Nanobody design against a Bacillales antibiotic biosynthesis monooxygenase

The target is an antibiotic biosynthesis monooxygenase from Bacillales: MHIIHAHIHVKEEKRDAFLEEVKPLITGSQAEEGNITYRLYEDTEAPNQFVMLEEWVDQKAIDIHNETEHFKNFGKKAKDYFKQAPEVKVFAVTEQ

The starting nanobody, numbered sequentially along its chain, is: QVQLQESGGGLVQAGGSLRLSCATSTHLSHLESVAWFRQAPGKEREFVAVLYVYFNFTDYANSVKNRFTISRDNAKNTVYLQMNSLKPEDTAVYYCAARRVRGRFDDDSGEINWGQGTQVTVSS

Modelled complex:
């Protein structure tokens, strides 16, 4: 299993547009066969700072996700919404 | 450790175009970012362009905006730098650099890996 934390900093004036445009990304990602979790959270102490918490069955599932229409469409708009480049961490989890 | 191999450098007339390639030894989804830097003789290495892989976020040095485009081909594990409207001041060795996505159990996830460089020479 792979866990992804993608930290997203959204421009204050683009918050509402980002929240609307991210919905197709979330819905489409949750429908992918290899997806376990795909959820957007916001820092309660820091408005417009979000994390996308993702869980994928394996690296192949992530590679497939990166080629989806919903991922590519959101990526085209990312510059318009983001204050800075996203910070992404990926964890390979071994089964216990 | 990511291995990087640049290609596509050469001699070109001012106003011409070149496309540089950076082939990576791993799937691009394993990378946080892939960037191009350049170093002219007697100068410090300078940033040219960067692509952040996960959201395809791109940024450019002011000196190359609207002339250079960074892009990728996931099937080939390759990042490109399309250089248009080349000028003599673009003459440099161009380096590809990549950083792995952080959060692996390997603490070296923040290390920048560099290619060997490819020479671009723009004649007037």
């Amino acid at each position: 299993m792979h866990i992804i934390h993608a930290h997203i900093h959204v421009k204050e004036e683009k918050r509402d547009a980002f929240l609307e445009e991210v919905k197709p990304l979330i819905t489409g990602s949750q429908a992918e066969e290899g997806n376990i979790t795909y959820r957007l959270y916001e820092d309660t102490e820091a408005p417009n700072q979000f994390v996308m918490l993702e869980e994928w069955v394996d690296q192949k599932a992530i590679d497939i996700h990166n080629e989806t229409e919903h991922f590519k469409n959101f990526g085209k708009k990312a510059k318009d919404y983001f204050k800075q480049a996203p910070e992404v961490k990926v964890f390979a989890v071994t089964e216990q | 450790q990511v291995q990087l191999q640049e290609s596509g450098g050469g001699l070109v007339q001012a106003g011409g175009s070149l496309r540089l390639s950076c082939a990576t030894s791993t799937h691009l989804s394993h990378l946080e970012s892939v960037a191009w830097f350049r170093q002219a003789p007697g100068k410090e290495r300078e940033f040219v362009a960067v692509l952040y892989v996960y959201f395809n976020f791109t940024d450019y040095a002011n000196s190359v905006k609207n002339r250079f485009t960074i892009s990728r081909d996931n099937a080939k594990n390759t990042v490109y730098l399309q250089m248009n409207s080349l000028k003599p001041e673009d003459t440099a060795v161009y380096y590809c650099a990549a950083r792995r996505v952080r959060g692996r159990f390997d603490d070296d996830s923040g290390e920048i890996n560099w290619g060997q460089g490819t020479q671009v020479t723009v004649s007037s």

Every structure here, and every gain, loss or tie in binding, is computed rather than measured.

1. The first candidate swaps the binder's S to P at position 29, Y to L at 52, F to N at 57 and R to F at 102. The bottom line is far poorer predicted binding. No reliable pose emerges, so we can only reason from the old contacts. Proline cannot make the hydrogen bonds that binder S29 offers target Q59 and D63, and asparagine is probably a poor substitute for the ring lying against target K79, F82 and Q84 to P86.

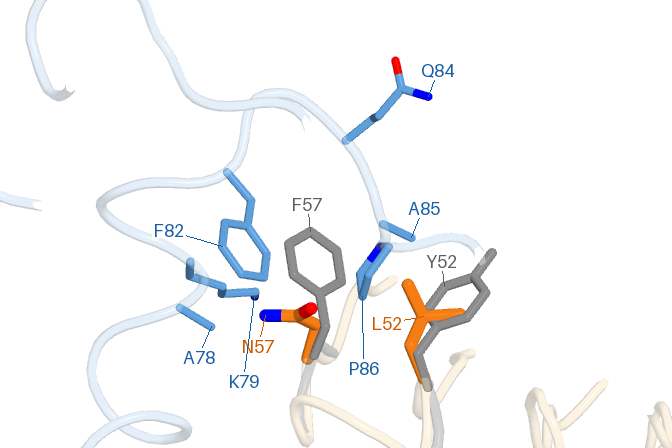
F to N at 57 and Y to L at 52 are overlaid on the earlier pose near target F82 and A85, with old side chains gray, new ones orange and target residues blue. Here and below, any dashes link polar atoms that lie close in one sampled model; the text follows the consensus of the predictions, so the two can differ.

2. If H to Y at position 30 and Y to L at 54 are introduced, the predicted verdict is impaired binding. The candidate cannot be placed with confidence. In the parent sequence, H30 rests on target Q59, while Y54 contacts target A6 and V88 and hydrogen bonds to target E54. Leucine lacks both that ring and its hydroxyl, a plausible cost, though neither swap is tested alone.

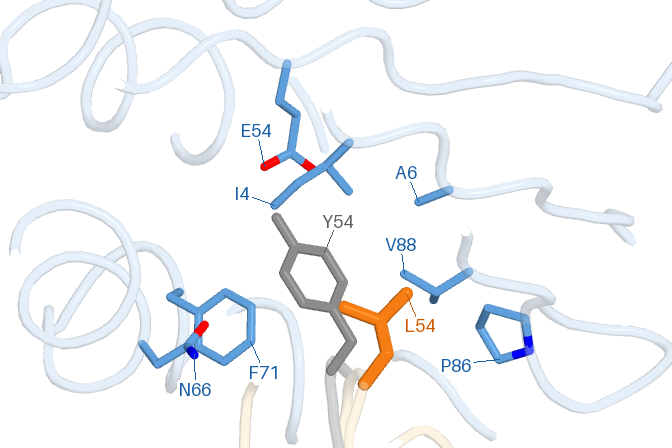
Y to L at 54 is shown with target A6, E54 and V88.

3. For S to L at position 29 with F to L at 57, the computed call is worse. The pose is again uncertain. The binder gives up serine's hydrogen bonds to target Q59 and D63 and a broad aromatic surface beside target F82, and either loss could matter.

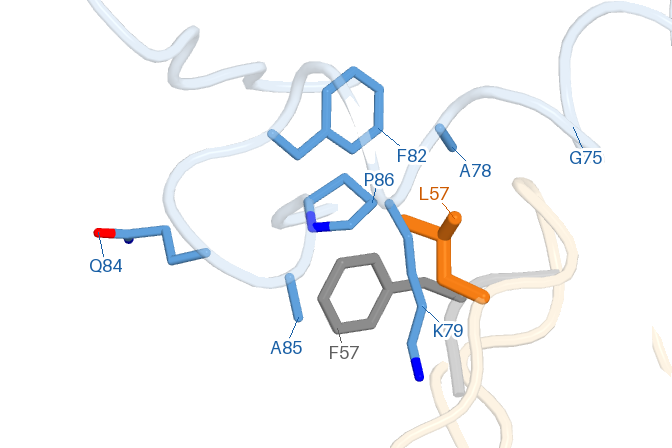
F to L at 57 is overlaid on the earlier pose beside target K79, F82 and P86.

4. Putting Y to D at position 54, F to L at 55, V to T at 101 and G to E at 103 into the nanobody likely makes a far poorer binder than the parent sequence. There is no dependable complex to inspect. Binder Y54 and F55 ordinarily meet largely nonpolar surfaces, the latter at target F71, F74 and F82. Both rings go, and the aspartate would probably sit unfavorably near target E54, another acid.

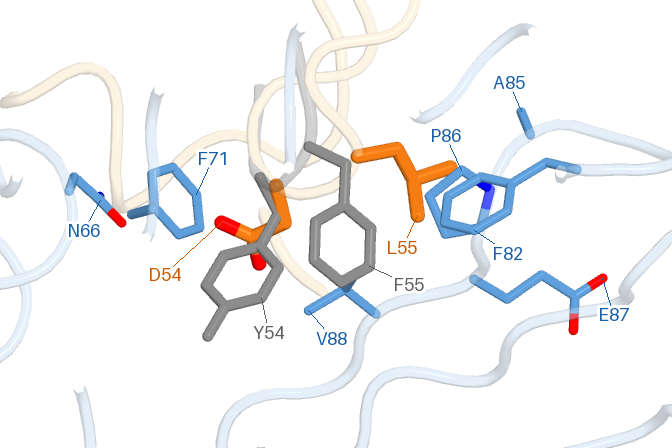
F to L at 55 and Y to D at 54 are overlaid on the earlier pose near target F71, F82 and V88.

5. The bottom line on H to Y at position 30 and Y to H at 52 is improved predicted binding. Each new ring keeps its predecessor's partner, target Q59 and A85 respectively, and binder F57 gains contact with target A78. The loops may seat more snugly, but the contacts do not say which swap helps. Both enter the parent sequence.

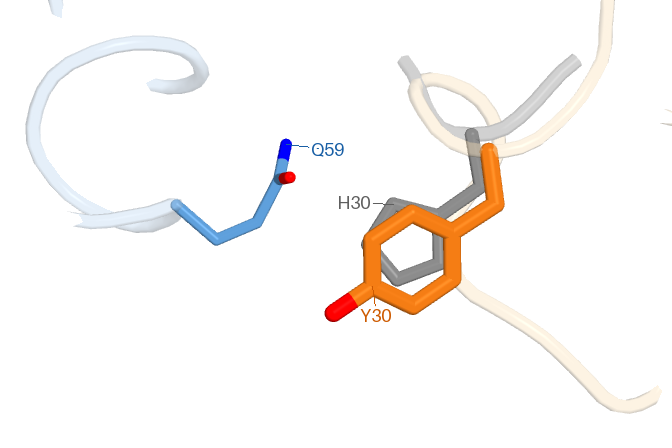
H to Y at 30 is shown beside target Q59.

6. If we introduce S to G at position 29, Y to N at 54 and G to E at 103, binding is expected to suffer greatly. No convincing pose is found. Glycine removes the hydroxyl facing target Q59 and D63, and asparagine is probably too short to both cover target A6, P86 and V88 and reach target E54. Every replacement of binder Y54 so far accompanies a loss, though always alongside other swaps.

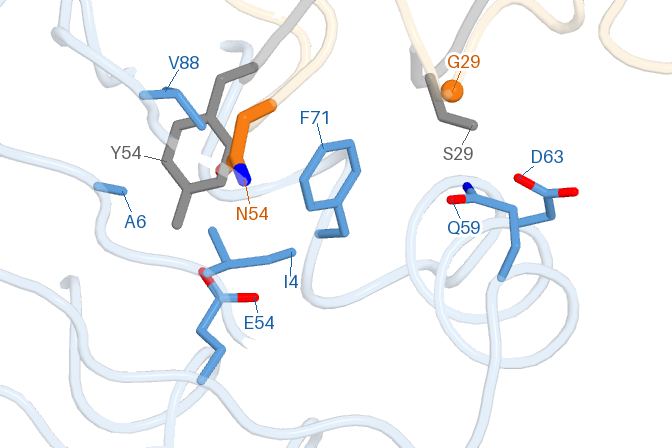
Y to N at 54 and S to G at 29 are shown with target E54, Q59, D63 and V88.

7. On Y to S at position 30, H to Y at 52, R to M at 102 and G to T at 103, the modelled call is worse. Binder S30 only grazes target Q59, while M102 keeps the main-chain hydrogen bond to target V90. Since that bond survives, suspicion falls more on the lost ring at 30 or the reversal at 52.

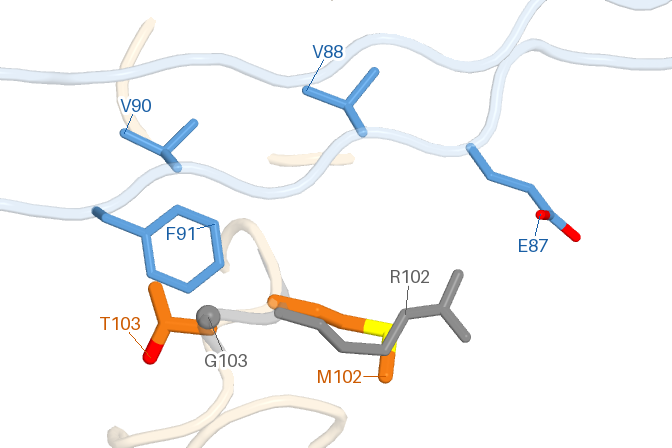
R to M at 102 and G to T at 103 are shown along target V88, V90 and F91.

8. With S to L at position 29, E to Q at 32 and F to I at 57, the nanobody is predicted to bind better than the parent sequence. Binder L29 trades hydrogen bonds for packing against target Q59, I62 and V90. Binder Q32, unlike the glutamate, settles on target V88 and hydrogen bonds to its backbone. The smaller I57 keeps target A78, K79 and F82 but releases Q84 to P86. Elsewhere, binder Y30 gains a hydrogen bond to target H2 and binder H27 one to target D63, while framework N74 loses its bond to target E67. Candidate 3 also carries L29, so the difference presumably lies in Q32, I57 or the changed background. All three swaps are kept.

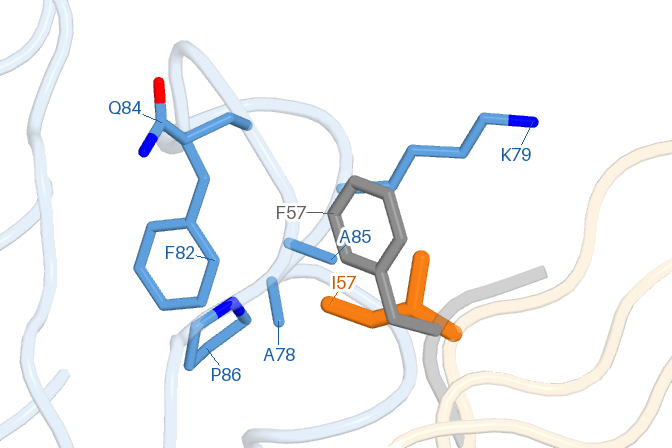
F to I at 57 is shown with target A78, K79, F82 and Q84 to P86.

9. Take Y to M at position 30, T to S at 58, D to E at 59 and V to Y at 101: the bottom line is much poorer predicted binding. The pose is unresolved. Methionine cannot reproduce the hydrogen bonds from binder Y30 to target H2 and Q59, and tyrosine may be too bulky where V101 meets target V88 and V90. The milder swaps could disturb the hold on target K79, a backbone hydrogen bond from binder T58 and a salt bridge from D59.

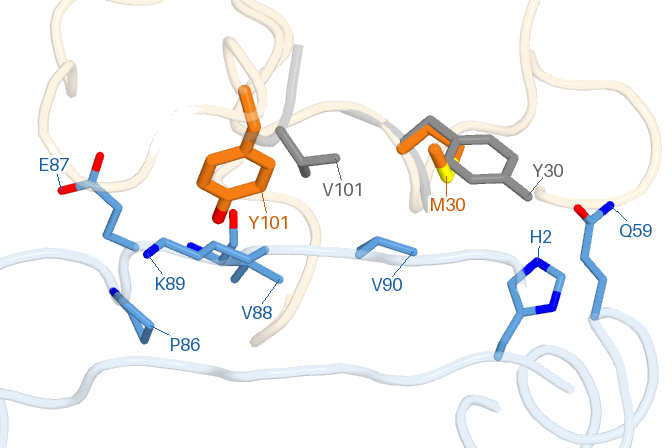
V to Y at 101 and Y to M at 30 are overlaid on the earlier pose near target H2, Q59, V88 and V90.

10. If H to E at position 27, Y to Q at 30, V to M at 101 and G to V at 103 go in, the computed verdict is severe impairment. Binder residues 27 and 30 disengage, L29 leaves target Q59 and V90, and binder Q32 stops packing against target V88. Binder M101 still reaches target V88 and V90, so the damage appears centered on CDR1. A glutamate near target D63 may add repulsion.

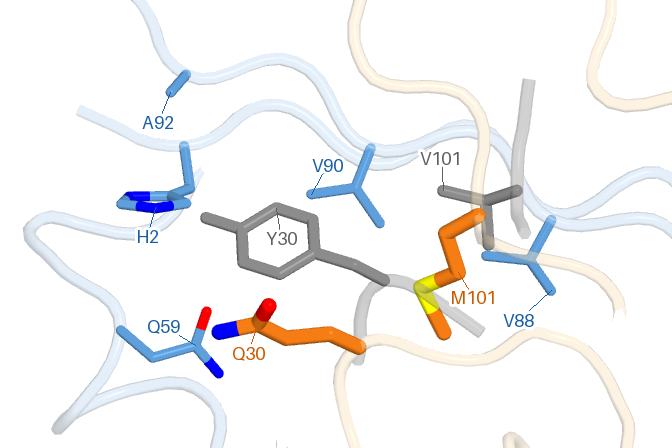
V to M at 101 and Y to Q at 30 are shown with target H2, Q59, V88 and V90.

11. For L to Y at position 29, F to D at 55 and T to E at 58, the predicted call is far worse. No trustworthy pose results. In the parent sequence F55 nestles among target L25, F71, F74, A78 and F82. Burying a carboxylate there should be costly, although the other swaps may contribute.

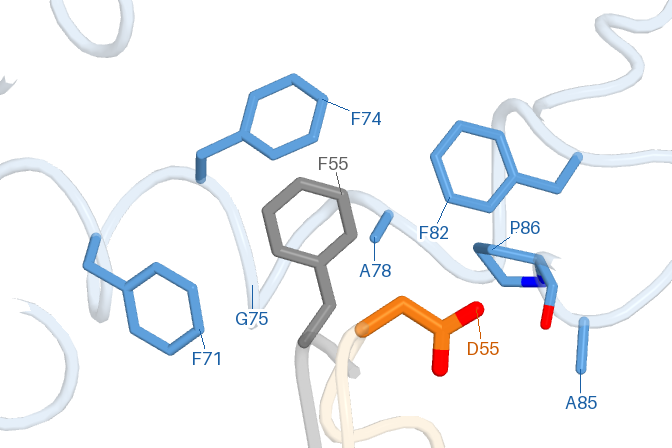
F to D at 55 is overlaid on the earlier pose among target F71, F74, A78 and F82.

12. Swapping V to T at position 53, R to V at 102, G to T at 103 and G to N at 110 gives what is expected to be a better binder. Its V102 keeps the backbone bond to target V90, adds one to V88 and leans on K89. Beta-branched residues favor an extended backbone, which may suit pairing with this target strand. Binder T103 only brushes the target, T53 and N110 make no lasting contact, and L29 and Y30 lose interactions with target Q59. All four swaps carry forward, with none isolated as the cause.

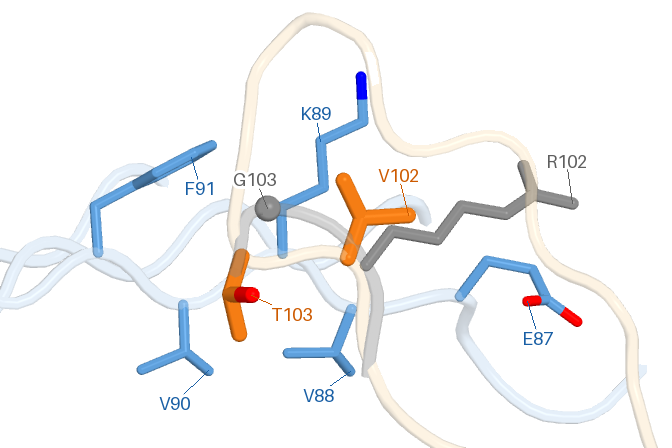
R to V at 102 and G to T at 103 are shown along target E87 to F91.

13. The bottom line on L to I at position 31 and R to E at 104 is that predicted binding is essentially unaffected. Binder residue 31 has no stable target partner, and 104 merely skims target F91 with either charge, which fits a neutral result. The parent sequence stays.

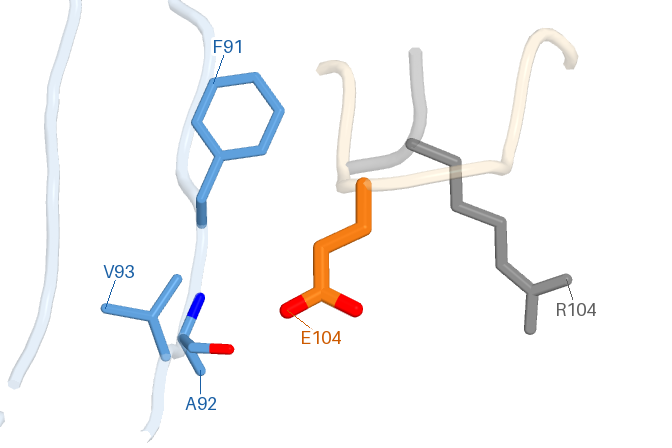
R to E at 104 is shown near target F91, A92 and V93.

14. If H to Y at position 27 and N to Y at 56 are introduced, the modelled verdict is weaker binding. Binder Y27 still rests on target Q59 but lacks histidine's hydrogen bond to target D63, perhaps because its polar tip lies too far out. That seems the likelier cost, since binder residue 56 loses only a glancing contact with target F71.

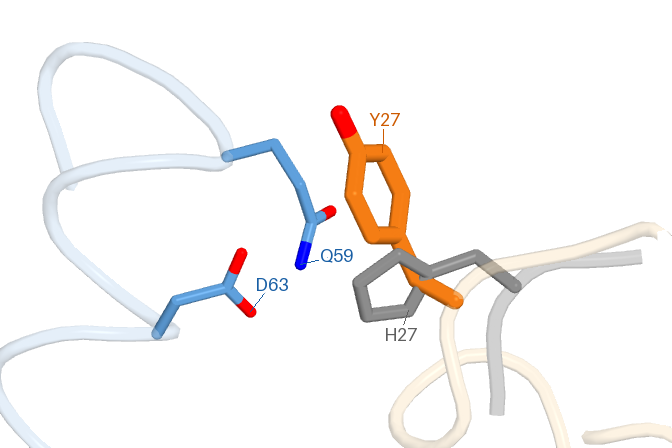
H to Y at 27 is shown beside target Q59 and D63.

15. On F to Y at position 55, D to G at 59 and V to L at 102, the computed call is far worse. Binder G59 forfeits the salt bridge to target K79. Binder Y55 stays in the hydrophobic pocket but loses target G75, and its hydroxyl may be expensive to bury. Binder L102 keeps valine's contacts, so the other two swaps are the stronger suspects.

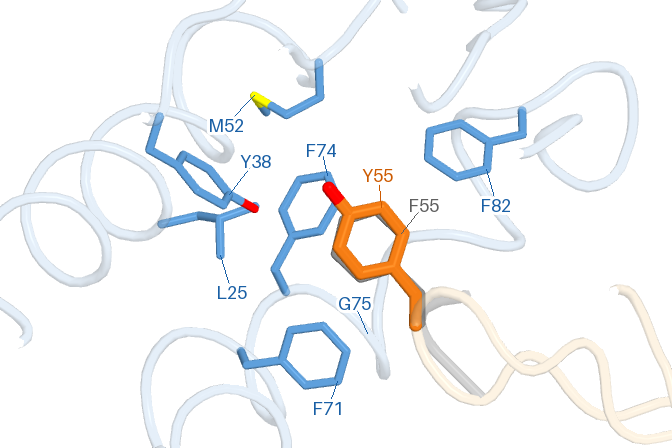
F to Y at 55 is shown among target L25, Y38, M52, F71, F74 and F82.

16. With L to F at position 28, L to I at 31, N to S at 56 and R to E at 104, the prediction is a better binder than the parent sequence. None of these residues engages the target firmly. Elsewhere, binder N74 regains its hydrogen bond to target E67, binder V101 picks up target K89, and binder Y54 loses packing against target E54 while keeping the hydrogen bond. The swaps at 31 and 104 are neutral together in candidate 13, which points to F28 or S56, perhaps through loop shape; the direct contacts do not explain it. All four are retained.

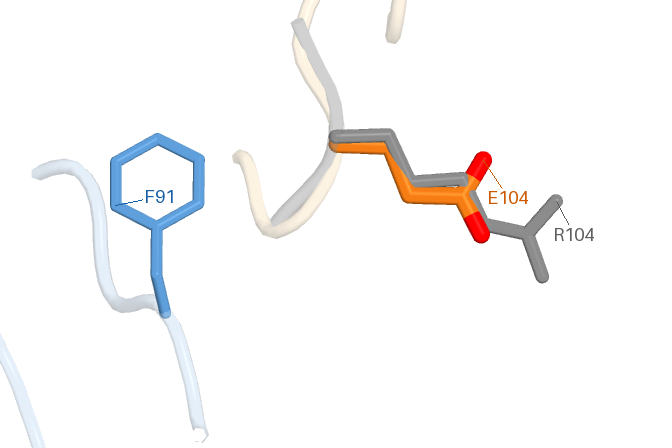
R to E at 104 is shown beside target F91.

Candidate 16 is the best overall, with a confidently modelled interface and far better predicted binding than the start: QVQLQESGGGLVQAGGSLRLSCATSTHFLYIQSVAWFRQAPGKEREFVAVLHTYFSITDYANSVKNRFTISRDNAKNTVYLQMNSLKPEDTAVYYCAARRVVTEFDDDSNEINWGQGTQVTVSS

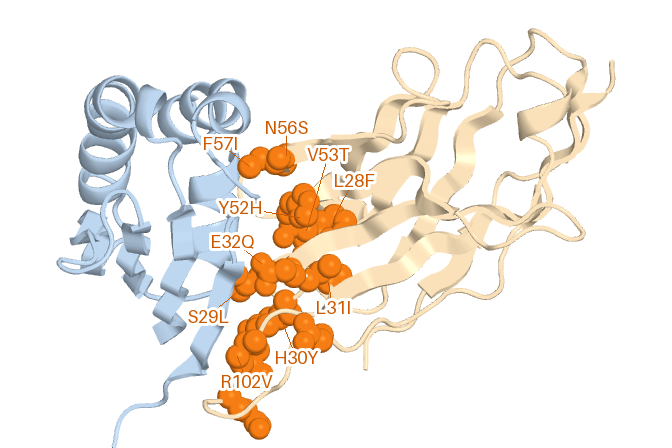
The final complex shows the target in pale blue and the binder in pale orange, with side chains that differ from the start as orange spheres.

The predictions favor a binder whose CDR2 puts phenylalanine at 55 into the pocket around target F71, F74 and F82, and tyrosine at 54 across target A6 and V88 with a hydrogen bond to target E54. Alongside, binder H52 meets target A85, while binder I57 and the T58 backbone hold target K79. Aspartate at 59 may help there too, though its salt bridge is not evident in the final model.

In CDR1 they favor histidine at 27 for target D63, leucine at 29 for target I4, I62 and V90, tyrosine at 30 for target H2, and neutral glutamine at 32 for the backbone of target V88. Framework N74 reaches target E67, and compact valines at 101 and 102 suit CDR3's pairing with the target strand at K89 and V90.

Because the swaps come in groups, the cautions are inferences: avoid smaller or acidic residues at binder position 54, polar groups at 55, larger side chains at 101, and swaps that give up the hydrogen-bonding rings at 27 and 30.